The target was a PAS fold-3 domain-containing protein from Hyphomicrobiales.

Target sequence: MKPDGAVFMTSATEHGRNMHMRYPPIDGFWTWDIKRDRVYGDANLSDYFGLTLDEFSHGASLERWMQSIDRDDRPRVRLAIRKAIERRSGFREVYRVRSEKMGLRKILAVGQCYVDEVGEAALYPGWFVDLTKDAACEEQALREIHNHVGQAKDIAQAIGHDMLSYLLDNIEEEVEQRLDGRLRRRRSS

Starting binder sequence: GKKLTEKEAKYQVKASFFALGNDEELAKEFLELIKRLIKEDPDFSINDFLEALRKFINKKFFG

Computed backbone of the complex, before any changes:
Amino acid sequence: MKPDGAVFMTSATEHGRNMHMRYPPIDGFWTWDIKRDRVYGDANLSDYFGLTLDEFSHGASLERWMQSIDRDDRPRVRLAIRKAIERRSGFREVYRVRSEKMGLRKILAVGQCYVDEVGEAALYPGWFVDLTKDAACEEQALREIHNHVGQAKDIAQAIGHDMLSYLLDNIEEEVEQRLDGRLRRRRSS
Amino acid sequence: GKKLTEKEAKYQVKASFFALGNDEELAKEFLELIKRLIKEDPDFSINDFLEALRKFINKKFFG
């Protein structure tokens, strides 16, 4: 079972070097004072969510932050937030945000719920990364997967293992379709 | 801006450093930086804290 956003990768145990290989730079940090319903962020978060200077300085309600989320993503994000609060759990969602300055951006937002002394949800710190700028990293990862699957398929064929050969061939085709779709989207944009 | 509380700092550091690499030594280093910044600026806000956190994390982990 996947941890609720508190721990989802455990291989980065030395000097942050392995974590550097797994994550892009962090684009912003936020914290939500649940009882006062005020979300605070850094300047980058403010830019992504289109906050005024006043909203940045004094914090903004969760509903104000939801207004910057793409309309089609809002119901899912609202449900995820409600579940995270009810369960006192982590939050990990991919969604799109829109602002005049930044345009439309796809982000991964990650946070964790902390409770007060009587067990009520009180603070919800977190961070986000902009996945829009990670398209090249995904292409590189897919190409690496393709190479490994191809090598495994060659081995399965060499030993005459028909079922493994069949399954690996289907995996290879799936990866190829995703790579081809990414290349077409890049050419058409 | 809103003045930073001790709980806000504690939980943000916990959420950020342990989720991103579980690096207790860097978390301690960051908290010492924050103590100095608060001492130098009586108006140090939650926004200033989050900005410092972003800069610190990105410098230490991503160069």
């Amino acid at each position: 079972m996947k941890p609720d956003g508190a721990v989802f990768m455990t291989s980065a145990t030395e000097h942050g070097r392995n974590m550097h290989m797994r994550y892009p730079p962090i684009d912003g940090f936020w914290t939500w004072d649940i009882k006062r319903d005020r979300v605070y962020g850094d300047a980058n978060l403010s830019d992504y969510f289109g906050l005024t200077l006043d909203e940045f300085s004094h914090g903004a309600s969760l509903e104000r932050w939801m207004q910057s989320i793409d309309r089609d993503d809002r119901p899912r994000v609202r449900l995820a937030i409600r579940k995270a609060i009810e369960r006192r759990s982590g939050f990990r969602e991919v969604y799109r945000v829109r602002s005049e300055k930044m345009g439309l951006r796809k982000i991964l937002a990650v946070g964790q719920c902390y409770v007060d002394e009587v067990g009520e949800a009180a603070l919800y710190p977190g961070w986000f990364v902009d996945l829009t700028k990670d398209a090249a990293c995904e292409e590189q990862a897919l190409r690496e997967i393709h190479n490994h699957v191809g090598q495994a398929k060659d081995i399965a064929q060499a030993i005459g293992h028909d079922m493994l050969s069949y399954l690996l061939d289907n995996i290879e085709e799936e990866v190829e379709q995703r790579l081809d779709g990414r290349l077409r989207r890049r050419r058409s944009s | 801006g809103k003045k930073l509380t001790e709980k806000e700092a504690k939980y943000q550091v916990k959420a950020s450093f342990f989720a991103l690499g579980n690096d207790e030594e860097l978390a301690k280093e960051f908290l010492e930086l924050i103590k100095r910044l608060i001492k130098e600026d009586p108006d140090f806000s939650i926004n200033d804290f989050l900005e410092a956190l972003r800069k610190f994390i990105n410098k230490k982990f991503f160069g």

All structures and effects on binding described here were predicted by a model, and none was measured at the bench.

The first design combined L20Q in the binder's helix 1 with I46T and L53Y in helix 3. L20 had made no lasting contact, I46 had rested against target T31 and Y40, and L53 against target F29. Predicted affinity fell sharply, and the starting binder remained the running best. In a shifted pose, Q20 met target R22, Y23, P24 and W127, T46 hydrogen-bonded to the backbone of target G41, and Y53 touched target I26 and F29. Losing the nonpolar packing of I46 may have been costly, but the three effects could not be separated.

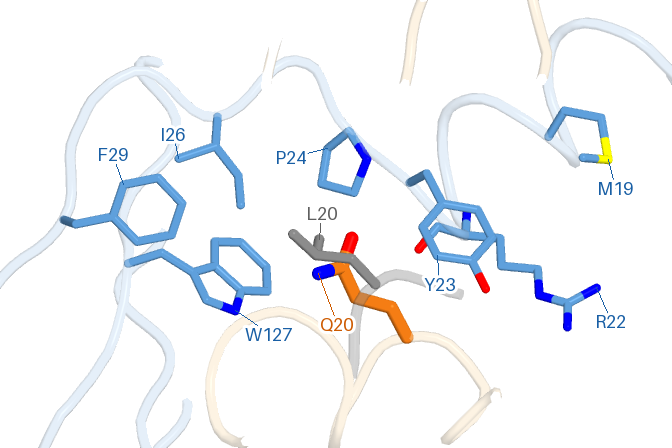
Binder substitution L20Q near target R22, Y23, P24 and W127, with the old side chain gray, the new one orange and target residues blue. Dashes in these pictures mark polar contacts in a single prediction; the description keeps to bonds found in a majority of the models.

In helix 3, F61L replaced a ring that had only grazed target H20. The design scored about level with the running best and was set aside. Leucine grazed the same residue, suggesting that the ring contributed little in this pose.

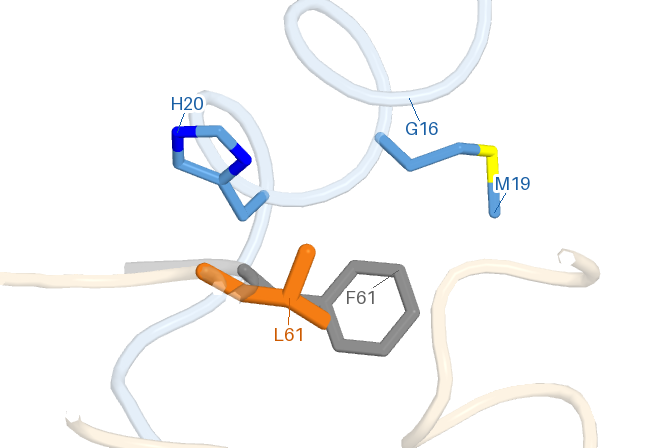
F61L beside target G16, M19 and H20.

Y11E put an acidic side chain in helix 1, where tyrosine had lain against target Y114 and L123. By the model, this design was more likely to bind, and it became the running best. E11 kept both neighbors while the binder shifted: its Q12 traded a hydrogen bond to the backbone of target W30 for one to target T31, and its A15 reached target L123. Binder E8 also moved away from target D33. The gain may have come from this reseating, including relief of repulsion between those two acids.

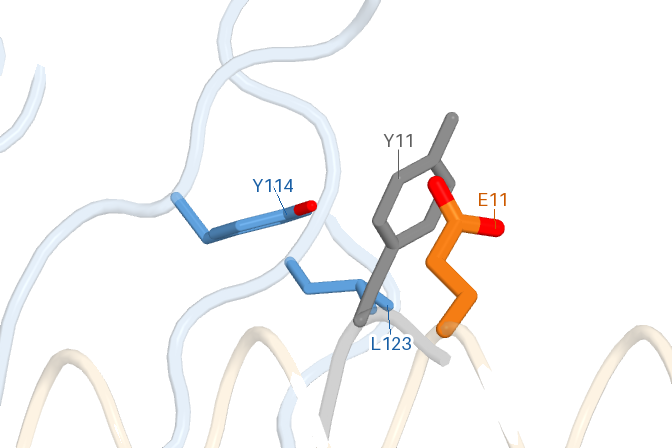
Y11E with target Y114 and L123, the old binder superimposed on the new pose.

Further along helix 1, A19L enlarged a residue that had brushed target Q112, P125 and W127. The result was inferior by the score, so alanine stayed. Leucine pressed against target F29, G126 and W127, but binder F18 lost target Y114 while finding other partners, and binder L20 lost target F29. The added bulk probably disturbed its neighbors' packing.

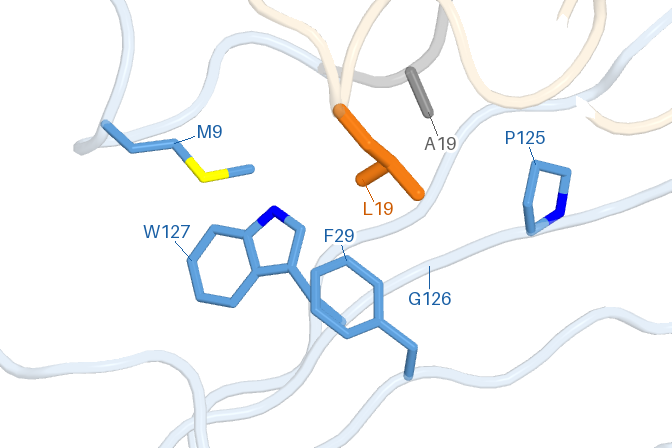
A19L with target F29, G126 and W127, the old binder superimposed on the new pose.

E32D shortened an acidic residue in helix 2 that had no regular partner on the target. Predicted affinity hardly moved, and the substitution was not kept. Aspartate likewise found no partner, which was consistent with a conservative change outside the interface.

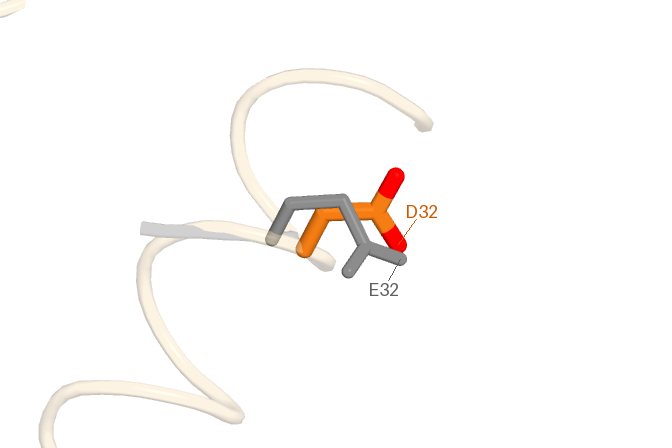
E32D, with no target residue near enough to be drawn.

The next design joined D23S in a loop, K35L in helix 2 and E51D in helix 3. Only E51 had steadily engaged the target, hydrogen-bonding to its A43 backbone near the like charge of its D42. The design was about as likely to bind, by the model, and was not adopted. S23 skimmed target T13, and L35 remained free. D51 retained the hydrogen bond and lay against target D42, so any repulsion presumably persisted.

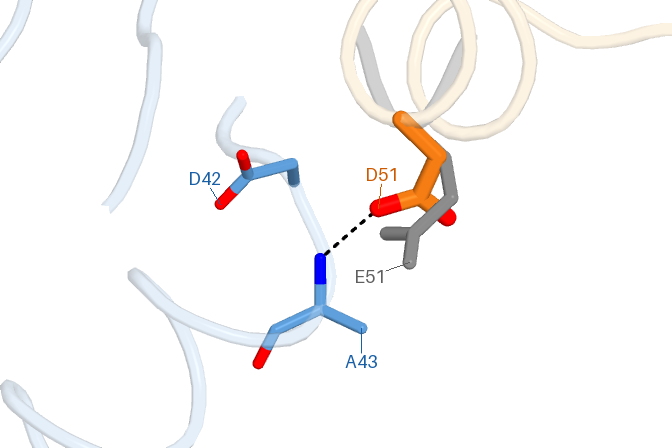
E51D beside target D42 and A43.

L50P altered a helix 3 leucine that had nestled among target F29, W30, T31, Y40, G41 and D42. It scored far below the running best and was discarded. Proline failed to reach target W30 and T31, the pose moved, and binder N47 lost its hydrogen bonds to the backbone of target G41 and F56. Proline lacks the amide hydrogen needed within a helix, so it probably distorted helix 3 as well as filling the site less completely.

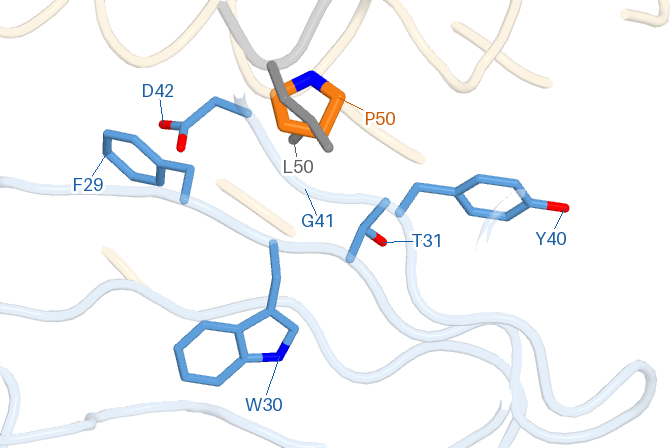
L50P among target F29, W30, T31, Y40, G41 and D42.

E51D was then made alone, shortening the glutamate that bonded to the backbone of target A43. Predicted affinity held roughly steady, and the running best kept E51. Aspartate again preserved the bond and added contact with target D42, apparently for little benefit while the two negative charges remained adjacent.

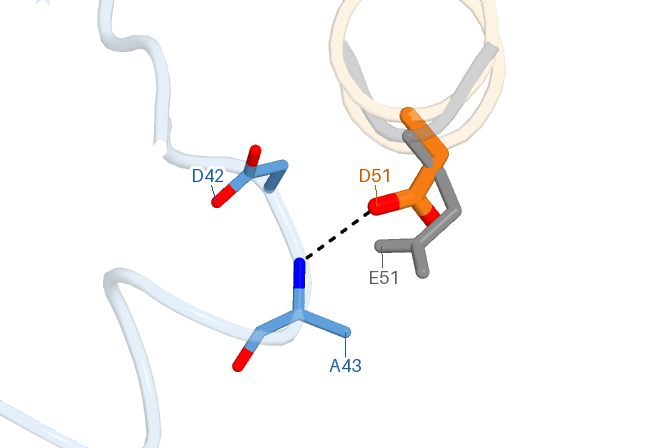
E51D with target D42 and A43.

Three helix 3 substitutions followed together: E51T, L53A and K60E. E51 had bonded to target A43, L53 had leaned on target F29, and K60 had lacked a stable contact. By the score, the design was neither superior nor inferior, and it was not carried forward. T51 only brushed target D42 and A43, A53 still reached target F29, and E60 stayed unengaged. Losing a hydrogen bond and a repulsion at position 51 may have roughly balanced out.

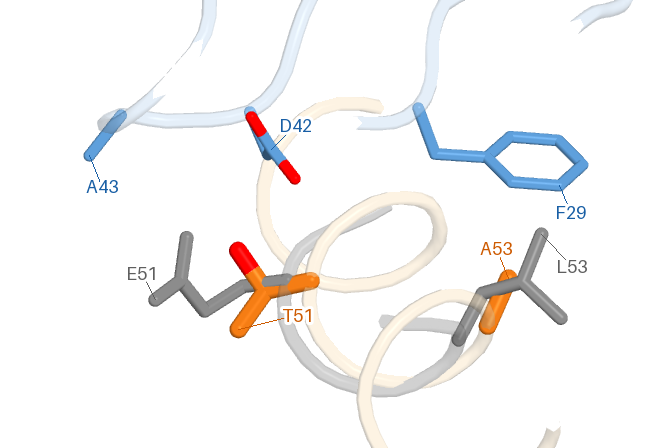
E51T and L53A with target F29, D42 and A43.

K14A trimmed a helix 1 lysine that had rested on target Y114. The design scored much like the running best, which was retained. Alanine still touched that tyrosine in a shifted pose, implying that the long chain and positive charge were dispensable.

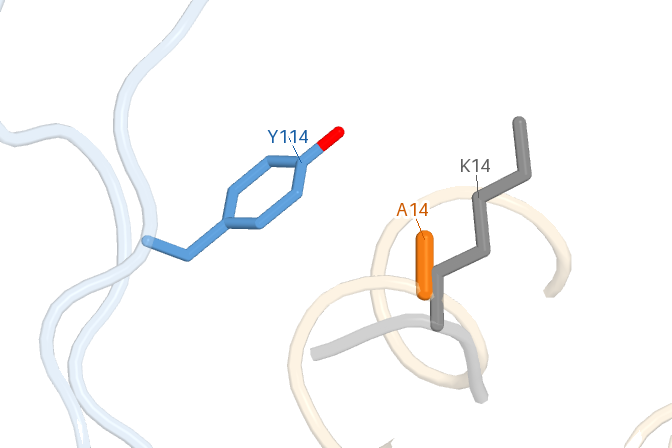
K14A beside target Y114.

In the loop after helix 1, D23I replaced an aspartate with no persistent target contact. Predicted affinity fell, and D23 was kept. Isoleucine had no persistent contact either, so the contacts did not explain the result. Since serine had been tolerated here in a combined design, the loop may have favored small polar residues over a branched hydrophobic one.

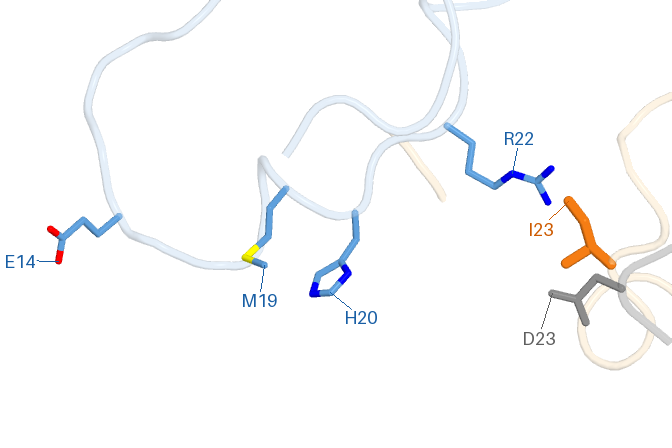
D23I near target E14, M19, H20 and R22.

F18M, E51M and R54V changed helices 1 and 3 at once. F18 had lain against target Q112 and Y114, and E51 had bonded to target A43. R54 had contacted target D27 and F29 and formed a salt bridge with target D42. This design was far less likely to bind, by the model, and was dropped. It could not be placed reliably on the target, leaving its contacts unknown. Position 51 had tolerated other changes, so loss of the aromatic ring or the salt bridge seemed the likelier cause, although neither was tested alone.

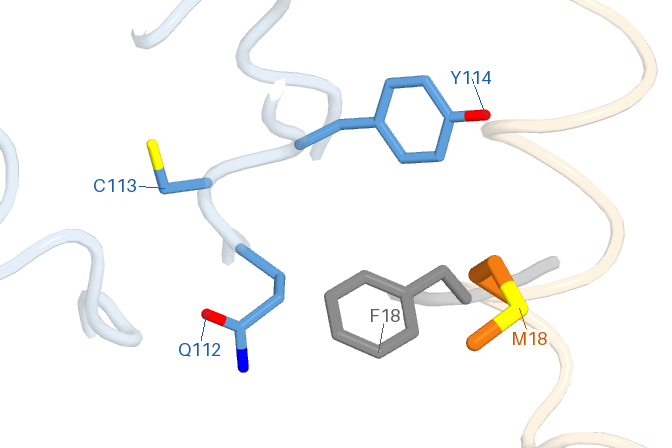
F18M with target Q112, C113 and Y114, the variant superimposed on the earlier design's pose.

Near the end of helix 3, F62I removed a ring that had sat against target Y23, P24 and P25. Predicted affinity was essentially unchanged, and phenylalanine stayed. The binder shifted and isoleucine held no steady contact, suggesting that this patch added little or that the new pose compensated.

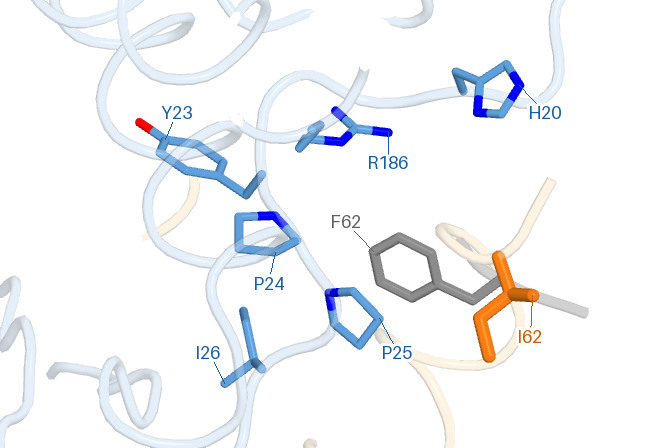
F62I near target Y23, P24 and P25.

Q12N shortened the helix 1 amide that had hydrogen-bonded to target T31. The design scored on a par with the running best and did not replace it. Asparagine scarcely reached target T31 and L123, but in the altered pose binder F18 left target Y114 for G111, P125 and W127. That packing may have offset the lost bond.

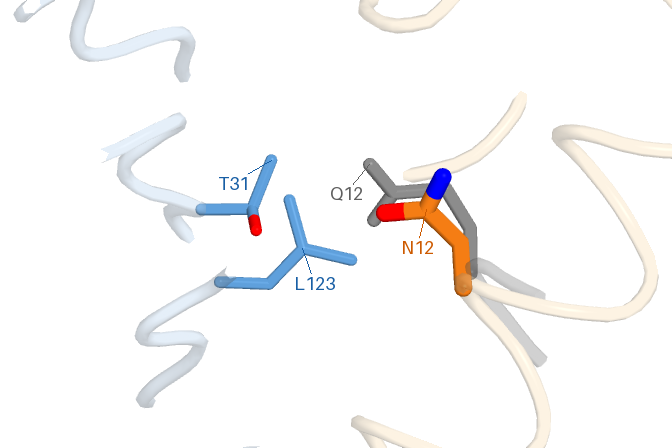
Q12N with target T31 and L123.

Another design combined E6D and S16H in helix 1 with E51D. E6 had lacked a steady partner, S16 had grazed target P125, and E51 had bonded to target A43. It proved superior by the score and became the running best, carrying all three substitutions forward. D6 remained free, H16 settled against target P125, and D51 behaved as before. Binder A19 also gained target P125, and binder L20 gained target M9. Because E51D alone had been neutral, a histidine ring lying against proline was a plausible source of the gain, but S16H was never isolated.

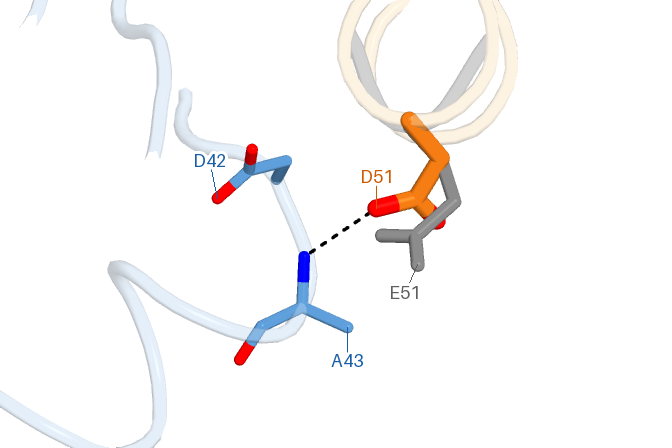
E51D next to target D42 and A43.

N47D placed a charge in helix 3, where asparagine had touched target F56 and hydrogen-bonded to the backbone of target G41 and F56. The design scored below the running best, so N47 was retained. Aspartate still touched target F56 but made neither bond. The likely reason was that an amide can donate hydrogen bonds to backbone carbonyls, whereas a charged carboxylate cannot.

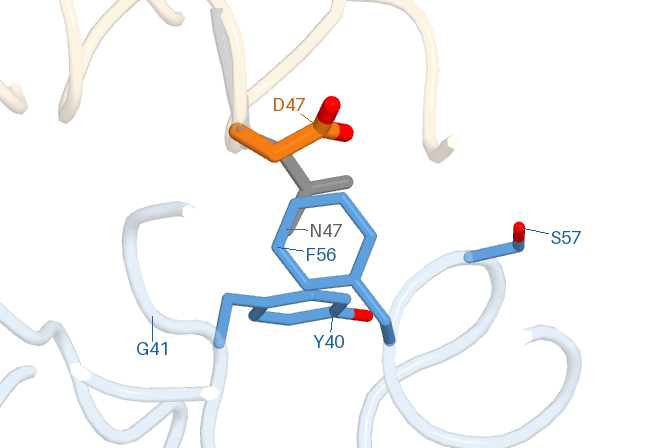
N47D among target Y40, G41, F56 and S57.

The best design overall carried E6D, Y11E, S16H and E51D. It scored far above the starting binder, and its interface was predicted with confidence.

Final binder sequence: GKKLTDKEAKEQVKAHFFALGNDEELAKEFLELIKRLIKEDPDFSINDFLDALRKFINKKFFG

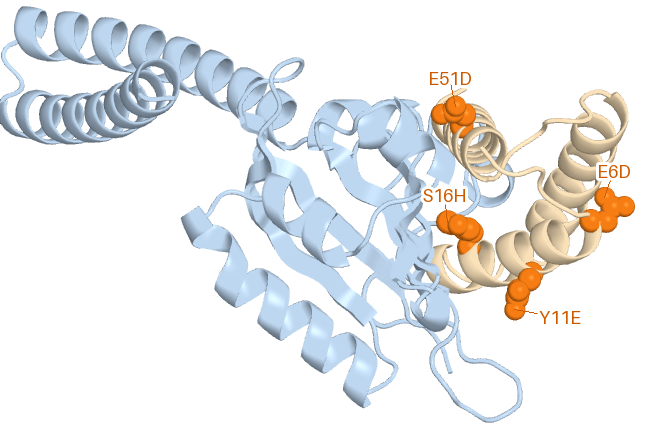
The whole final complex, with the target pale blue, the binder pale orange and side chains that differ from the start as orange spheres.

For this target, the predictions favored an interface carried by binder helices 1 and 3. On helix 3, they favored leucine at 50 against the target's strands, flanked by nonpolar I46 on target T31 and Y40 and by L53 and I57 on target F29. A hydrogen bond donor suited position 47, and R54 supplied a positive partner for target D42, although the evidence for R54 and I46 came from combined substitutions. On helix 1, the favored arrangement had glutamate rather than tyrosine at 11, small A15 and A19 alongside H16 at target P125, aromatic F18 at target Q112 and Y114, and nonpolar L20 at target M9, F29 and W127.

Binder positions 12, 14, 32, 51, 61 and 62 tolerated the single substitutions tried. The predictions argued against proline at 50, aspartate at 47, a bulky leucine at 19 and isoleucine in the loop at 23, and for caution in replacing F18 and R54 together or making L20, I46 and L53 more polar at once.